Sequence changes in an antibody Fv modelled against a CopG domain protein

The target was a ribbon-helix-helix protein CopG domain-containing protein.

Target sequence: MKTKSIRIPKDMMDAIELVEKEERIEESTARRKLIRIGFETYTGNLYKQGKITLREAARLLNLSQIETMNLFLDLGIKGNLDASDVLVSLDRFVTK

Starting Fv, numbered sequentially along each chain: VH: EVKLDETGGGLVQPGRPMKLSCVASGFTFSDKRMNWVRQSPEKGLEWVAQIRSKPRKYETYYSDSVKGRFTISRDDSKSSVYLQMNNLRAEDMGIYYCTSQDDDDDYWGQGTLVTVSA VL: DVVMTQTPLSLPVSLGDQASISCRSSQSLDMGFGEIDLHWYLQKPGQSPKLLIYKASNRESGVPDRFSGSGSGTDFTLKISRVEAEDLGVYFCSQSVYFPATFGGGTKLEIK

This is the structural model for those sequences.
């Protein structure tokens, strides 16, 4: 299935061009990367606001719960951690 | 129907120049980035050069193997892209395709043969 | 540049056989959420390459369902469930994740 072409505003095209050149990747790759970064931030804000759980965020991002927690910590999103979120992350480290 | 029609290939001596042309039809040429891709028995398919559309300021890109010797250009009023090849070497021999690819499109011409011999 | 390595270089088959072609990239083509820009082409004698499979597993319009693509990361496979005479030619994989796009060396599918 091919992606539908949509006209993108100039300011967004400039952002895509920046990423494309800085990382030496194809334009479509740069576009998807920026959308992914935006989705990660958006999902993190939903988690911070308590609108979704860490488990739900991990499902949306297609990441493990540990990976999701690390992503949110790297982004500075520490919000509504609860004991079960912490215990799931610790259990994975302990059960090696 | 989309068509990319390359011309200008032929036999050339090492060190001499040659200019390839490609005429496009069946799509909005001015919106598309354009490439030259070559094919040889020894190296297979190899990207050579790219030229962006007008909104991207017609920026050009070259593989390291041709940088400084080849120049890609375009004329949107003629729906054409060109490859000026200077100081040709035996390693430049092959079939040269005019192409354009994006998420929706994958366009190839039929190719034009460049033979480099002493 | 990303190096694409295909195996085998030559694949002799009988009509009706199953065929499998491997493509390996020098670095992961998986950039995260979404699609992997790994493509398969068929080049018949005297013709330019023609797109068969785009984004690892999607058949281009008009491509029979006996062609399937799969894979992720650095390892990708094209399978042909029952080879027909029209399938003969050279198959190439290509990546368009990193600039510039690069191609595998090709696999010639031919009759024993």

All structures and binding outcomes were predicted by computer, and none was measured.

Trial 1 combined H:D103K, L:S96L, L:V97M and L:Y98V (H: and L: mark the binder's heavy and light chains, and target residues have no prefix). H:D103 had formed salt bridges with R31 and R32, L:S96 had grazed E26 and T29, the L:V97 backbone had hydrogen-bonded to both, and L:Y98 had rested against I25. The predicted binding verdict was strongly unfavorable. No reliable pose emerged, possibly in part because lysine faced the target's arginines.

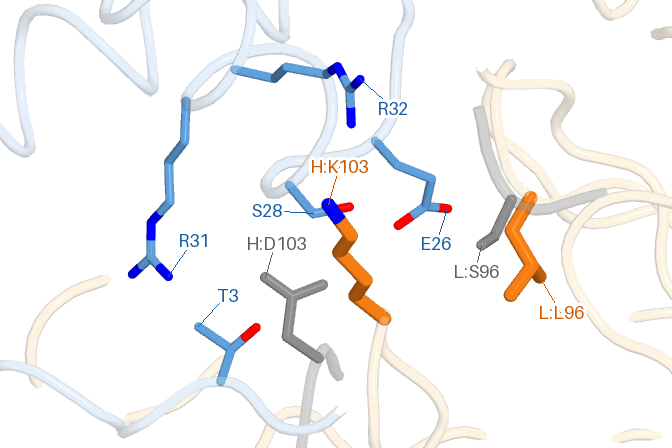
H:D103K and L:S96L near T3, E26, R31 and R32, with old side chains gray, new ones orange and target residues blue. In every panel, a dashed line is a polar contact in that particular model; the description keeps to bonds found in a majority of the models.

Trial 2 applied H:R56K, L:F33W, L:Y54T and L:Y98R to the template, the best design so far and still the starting Fv. H:R56 had paired with E20 and E27, and the others had touched R36, M1 and I25, respectively. The model reported impaired binding. Tryptophan lay against T29, R32 and K33, but this apparently did not offset losing the E20 bridge, M1 hydrogen bond and I25 packing.

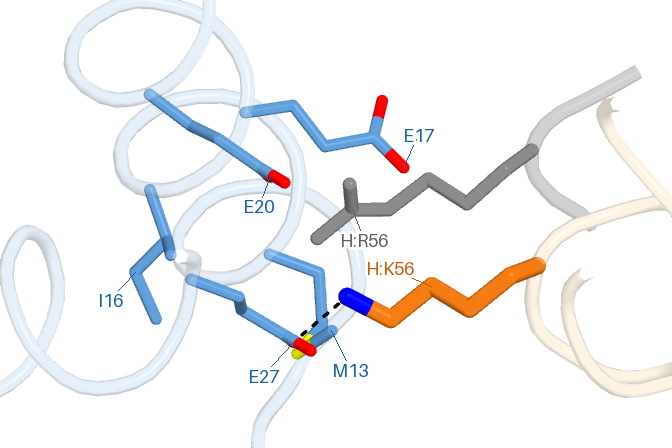
H:R56K near E17, E20 and E27.

Trial 3 introduced H:R33Y, H:D105W, L:E60D and L:V97E. H:R33 had bridged to E26 and E27, and the L:V97 backbone had bonded to E26 and T29, while the others lacked lasting contacts. The variant likely ranked far below the template as a binder. It could not be placed reliably, perhaps partly because tyrosine cannot form those salt bridges.

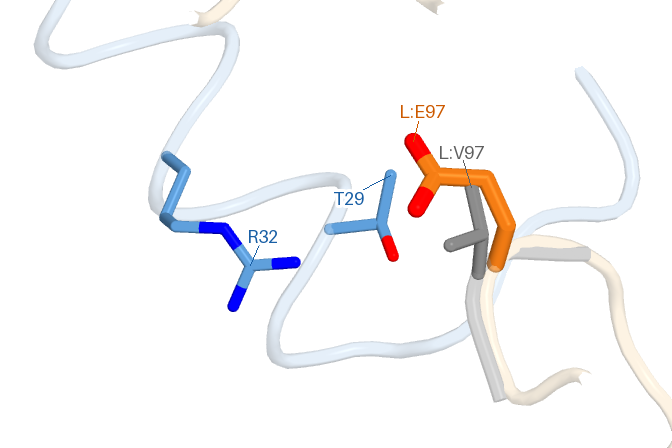
L:V97E near T29 and R32.

Trial 4 made the single change H:R52K, where arginine had paired with E20. The model indicated a stronger interface, and this became the template. Lysine reached both E20 and E27, and H:D102 gained a bridge to R31, suggesting that the shorter cation fitted this acidic patch better.

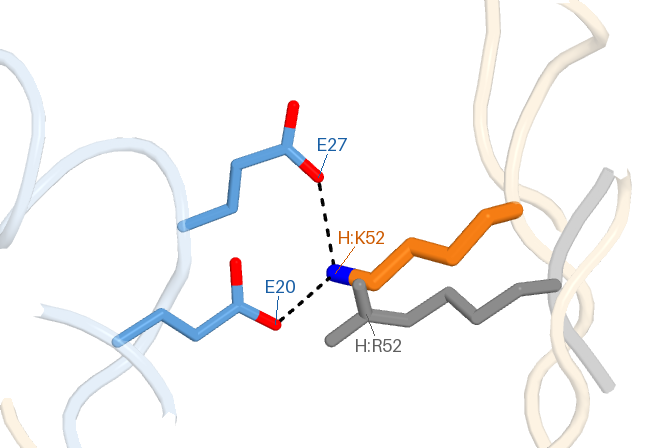
H:R52K near E20 and E27.

Trial 5 tested L:F99Y, where phenylalanine had packed against I25 and shared a backbone hydrogen bond with R24. The computed verdict was unfavorable. Tyrosine kept these contacts and engaged R24 further, but H:R33 lost its E26 bridge. Accommodating the hydroxyl may have shifted the interface.

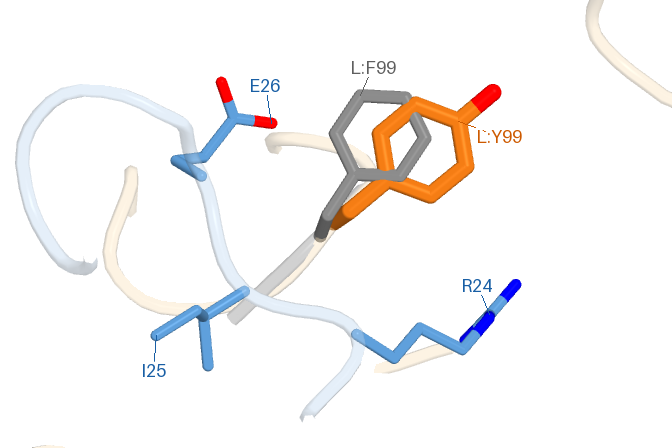
L:F99Y beside R24, I25 and E26.

Trial 6 combined H:R33N, H:R56K, L:F99S and L:P100K. Between them, the arginines had bridged to E17, E20, E26 and E27, while L:F99 had touched R24 and I25 and L:P100 had no regular partner. The model output was greatly impaired binding. H:N33 only grazed E27, H:K56 bridged only to E20, and L:S99 lost the I25 packing. Poorer charge pairing and packing probably both mattered.

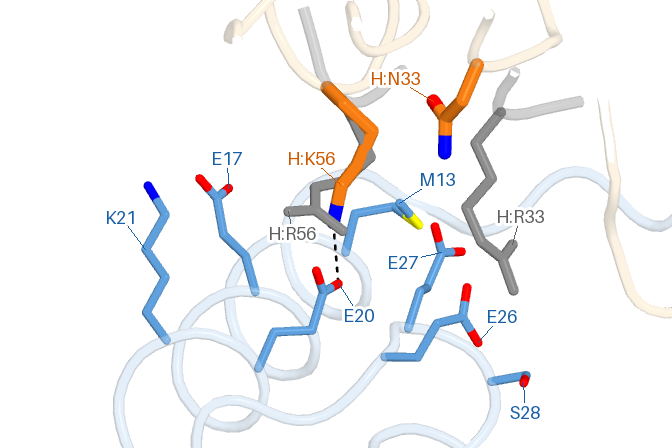
H:R56K and H:R33N near E17, E20, E26 and E27.

Trial 7 introduced L:M31V, L:F33A, L:V97D and L:Y98H. L:M31 had touched T29, L:F33 had covered R32, K33 and R36, L:V97 had made backbone bonds to E26 and T29, and L:Y98 had met I25. The variant was predicted to rank above the template and replaced it. L:D97 kept the E26 bond, hydrogen-bonded to T29 and bridged to R32, while L:V31 took up packing against I25. The L:V31 and L:A33 backbones bonded to K33 and R32, respectively. The new charge pair and smaller side chains plausibly suited this basic helix, although the trial could not separate their effects.

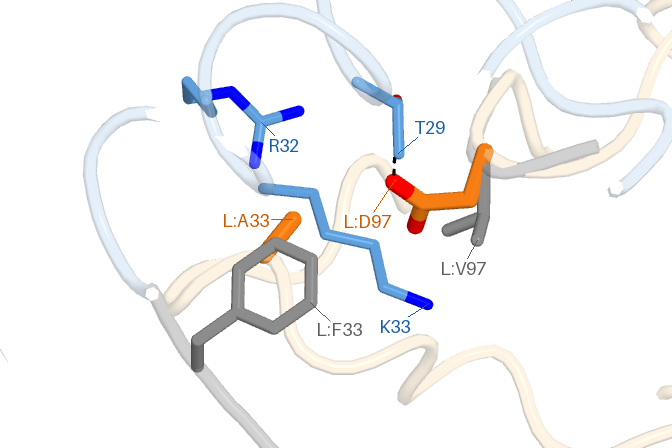
L:F33A and L:V97D near T29, R32 and K33, with the old binder superposed on the new pose.

Trial 8 made H:R33E, H:K52E, H:D102E and L:A33P. H:R33 and H:K52 had paired with target glutamates, H:D102 with R31, and the L:A33 backbone had bonded to R32. The model indicated a much weaker interface. No dependable pose was found. Acids facing acids probably repelled, and proline may have distorted the loop.

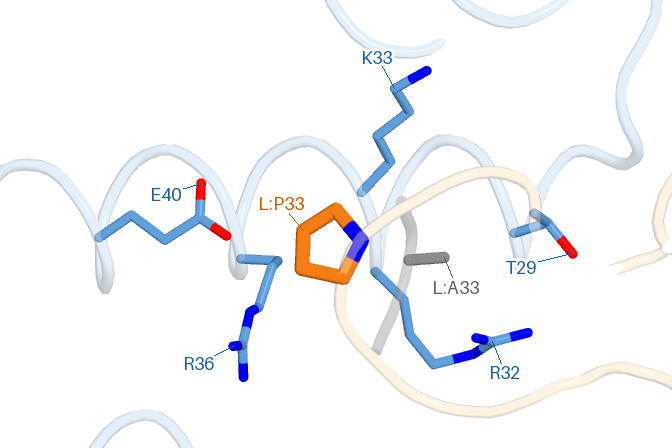
L:A33P near R32, K33 and R36, with the variant superposed on the earlier pose.

Trial 9 tested L:V31P, L:G32S, L:A33F and L:H98Y. The L:V31 and L:A33 backbones had bonded to K33 and R32, while the others had made only glancing contacts. The predicted verdict was unfavorable. L:Y98 regained I25 and L:E35 bridged to R32, but both backbone bonds disappeared. Proline and the added bulk may have disturbed the loop's fit against the helix.

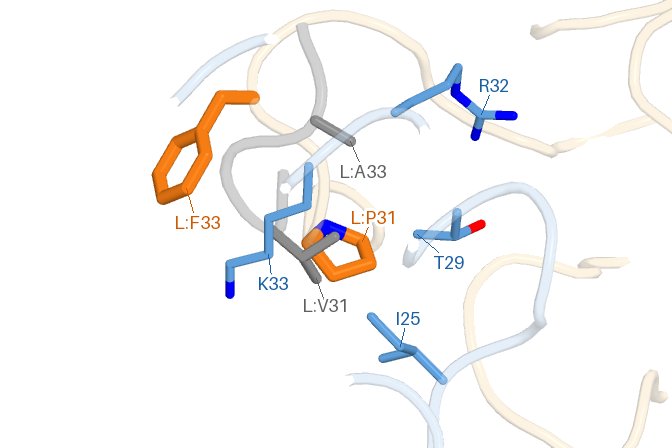
L:A33F and L:V31P near I25, T29, R32 and K33.

Trial 10 combined H:R33Y, H:D104Y, H:D105L and L:D97T. H:R33 had bridged to E26 and E27 and L:D97 to R32, whereas the heavy-chain aspartates had no stable partners. The model reported severely impaired binding. H:Y33 hydrogen-bonded to E27 and L:T97 made only backbone bonds, so neutral groups apparently substituted poorly for the charges.

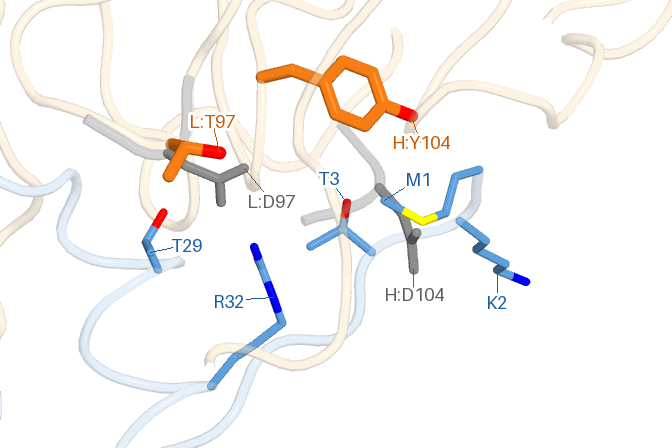
L:D97T and H:D104Y with M1, K2, T3, T29 and R32.

Trial 11 introduced H:E59V, L:G32Q, L:D97R and L:H98W. H:E59 had paired with K21 and L:D97 with R32, while the others had only brushed the target. The variant likely ranked below the template as a binder. L:Q32 and L:W98 added packing, but both salt bridges vanished and L:R97 sat near the like-charged K33, which probably outweighed those gains.

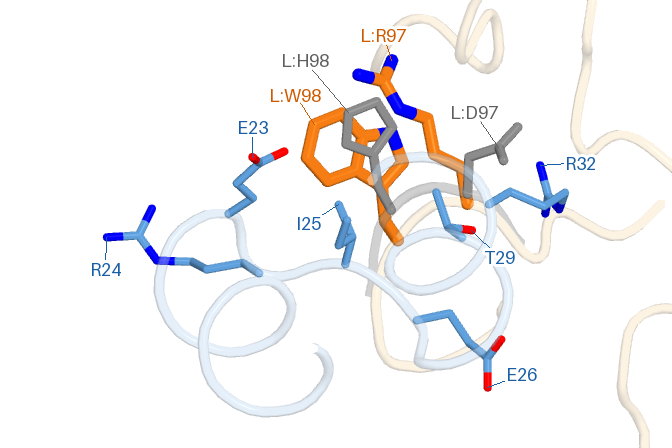
L:D97R and L:H98W near I25, E26, T29 and R32.

Trial 12 made H:Q50R, L:G32D, L:Y54I and L:D97N. H:Q50 had grazed E26, L:G32 had grazed K33 and R36, L:Y54 had no lasting contact, and L:D97 had bridged to R32. According to the model, the interface weakened greatly. H:R50 paired with E26 and L:D32 with K33, but the bridges from L:97 to R32, H:R33 to E26 and H:K52 to E27 were lost. The new pairs seemingly could not replace the established network.

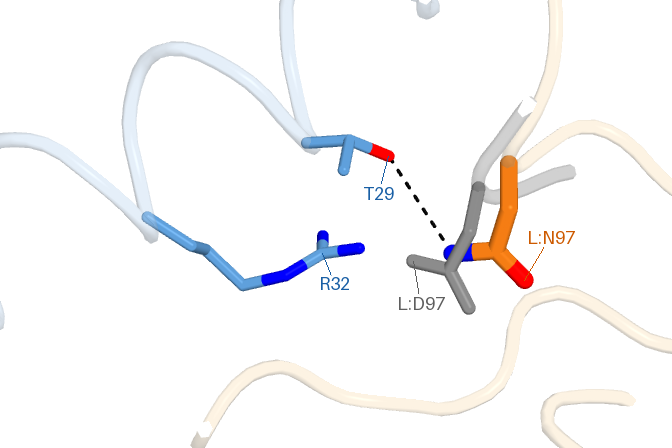
L:D97N near T29 and R32.

Trial 13 tested H:Q101H, H:D105H, L:D37A and L:A101T. Only L:D37 had held steady contacts, a hydrogen bond to T29 and a bridge to R32. The computed verdict was favorable, and all four changes entered the template. L:A37 merely brushed those residues, while L:K55 gained packing against R32 and L:F99 against E26. L:D97 may have made L:D37 redundant, but the contacts did not clearly explain the gain.

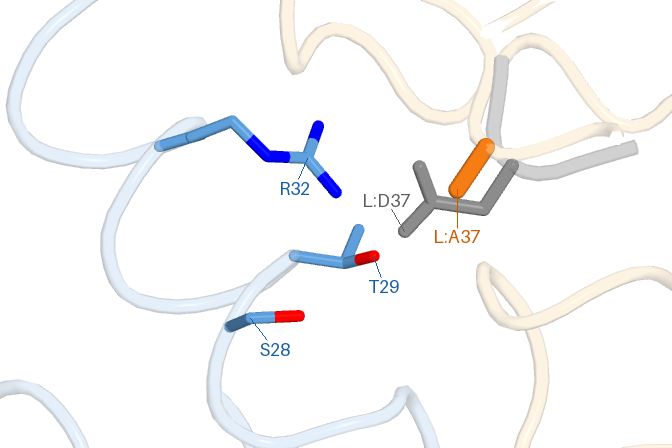
L:D37A near S28, T29 and R32.

Trial 14 made H:K52E alone, where lysine had bridged to E20 and E27. The model output was greatly impaired binding. The new glutamate lay close to both acids, implying that repulsion had replaced attraction.

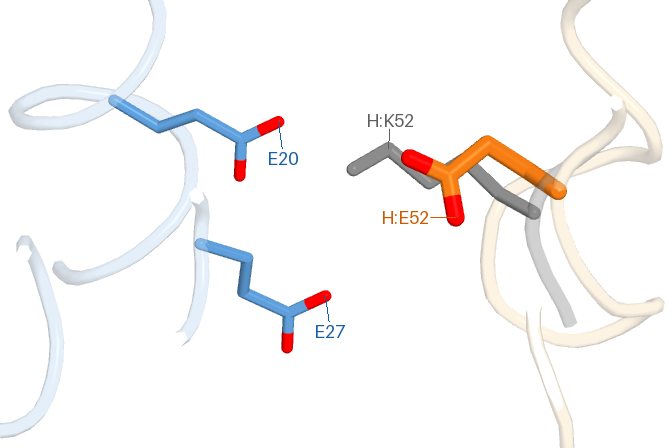
H:K52E near E20 and E27.

Trial 15 combined H:R33K, H:H105D, L:D97T and L:H98Y. H:R33 had paired with E26 and E27 and L:D97 with R32, while the histidines had made little or no contact. The variant was expected to rank below the template. L:Y98 packed against I25, but H:K33 bridged only to E26, L:T97 lacked the R32 bridge, and L:D1 lost R24. The missing charge pairs were a likely cause.

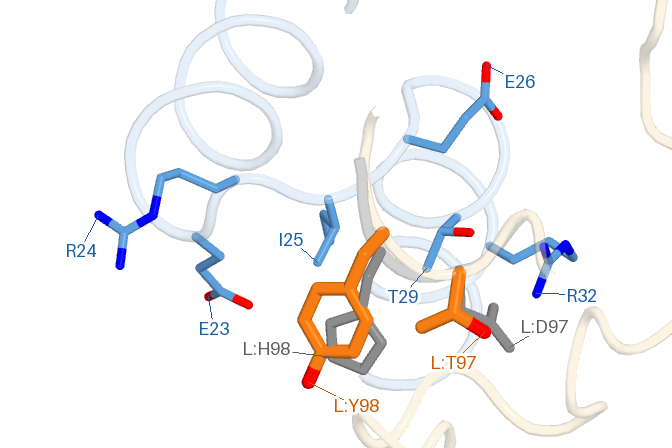
L:D97T and L:H98Y near I25, E26, T29 and R32.

Trial 16 made L:D97L alone, where aspartate had engaged E26, T29 and R32. The model indicated a far weaker interface. Leucine kept only the backbone bond to E26, suggesting that a nonpolar side chain could not replace the carboxylate beside T29 and R32.

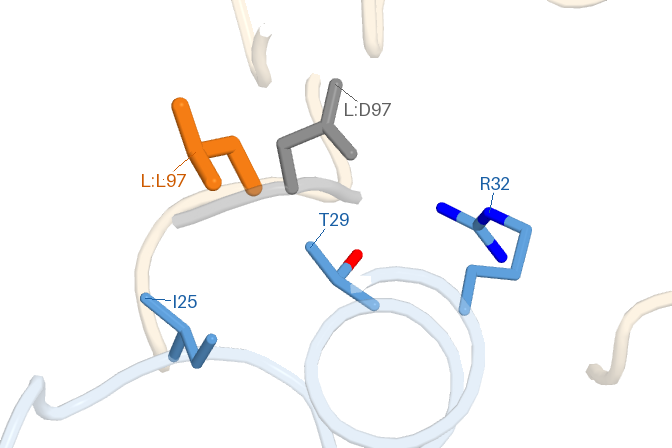
L:D97L near I25, T29 and R32.

The best design came from trial 13. It carried H:R52K, H:Q101H, H:D105H, L:M31V, L:F33A, L:D37A, L:V97D, L:Y98H and L:A101T, had a confidently modelled interface, and was predicted to bind far better than the starting Fv.

Final Fv: VH: EVKLDETGGGLVQPGRPMKLSCVASGFTFSDKRMNWVRQSPEKGLEWVAQIKSKPRKYETYYSDSVKGRFTISRDDSKSSVYLQMNNLRAEDMGIYYCTSHDDDHDYWGQGTLVTVSA VL: DVVMTQTPLSLPVSLGDQASISCRSSQSLDVGAGEIALHWYLQKPGQSPKLLIYKASNRESGVPDRFSGSGSGTDFTLKISRVEAEDLGVYFCSQSDHFPTTFGGGTKLEIK

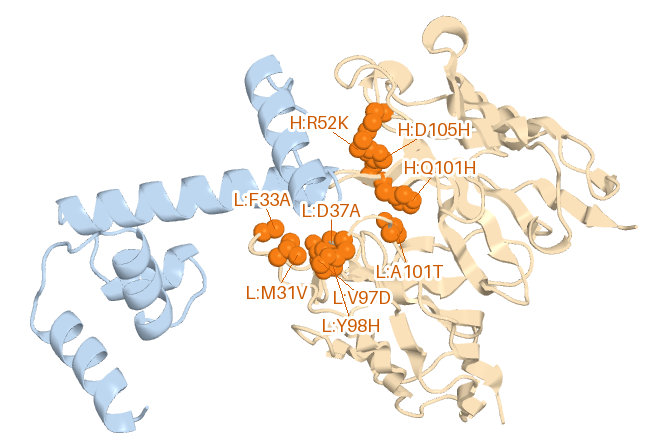
The final complex, with the target pale blue, the binder pale orange and side chains differing from the start as orange spheres.

Overall, the predictions favored matching the target's charges patch by patch. The acidic E17, E20, E26 and E27 were best met by arginine at H:33 and H:56 and lysine at H:52, where single changes ranked lysine above arginine and far above glutamate. The basic R31 and R32 were met by aspartates at H:102, H:103 and L:97, with H:E59 and L:D1 pairing with K21 and R24. At L:97 the support was for aspartate specifically, since glutamate appeared only in a poorly ranked combination.

The predictions also favored phenylalanine over tyrosine at L:99, against R24 to E26, and, on evidence from combined changes only, small residues at L:31 and L:33 beside I25, R32 and K33. They argued against reversing or neutralizing the central charges, or trading them for extra packing. Not every salt bridge was needed, however, as the best design did without that of L:D37.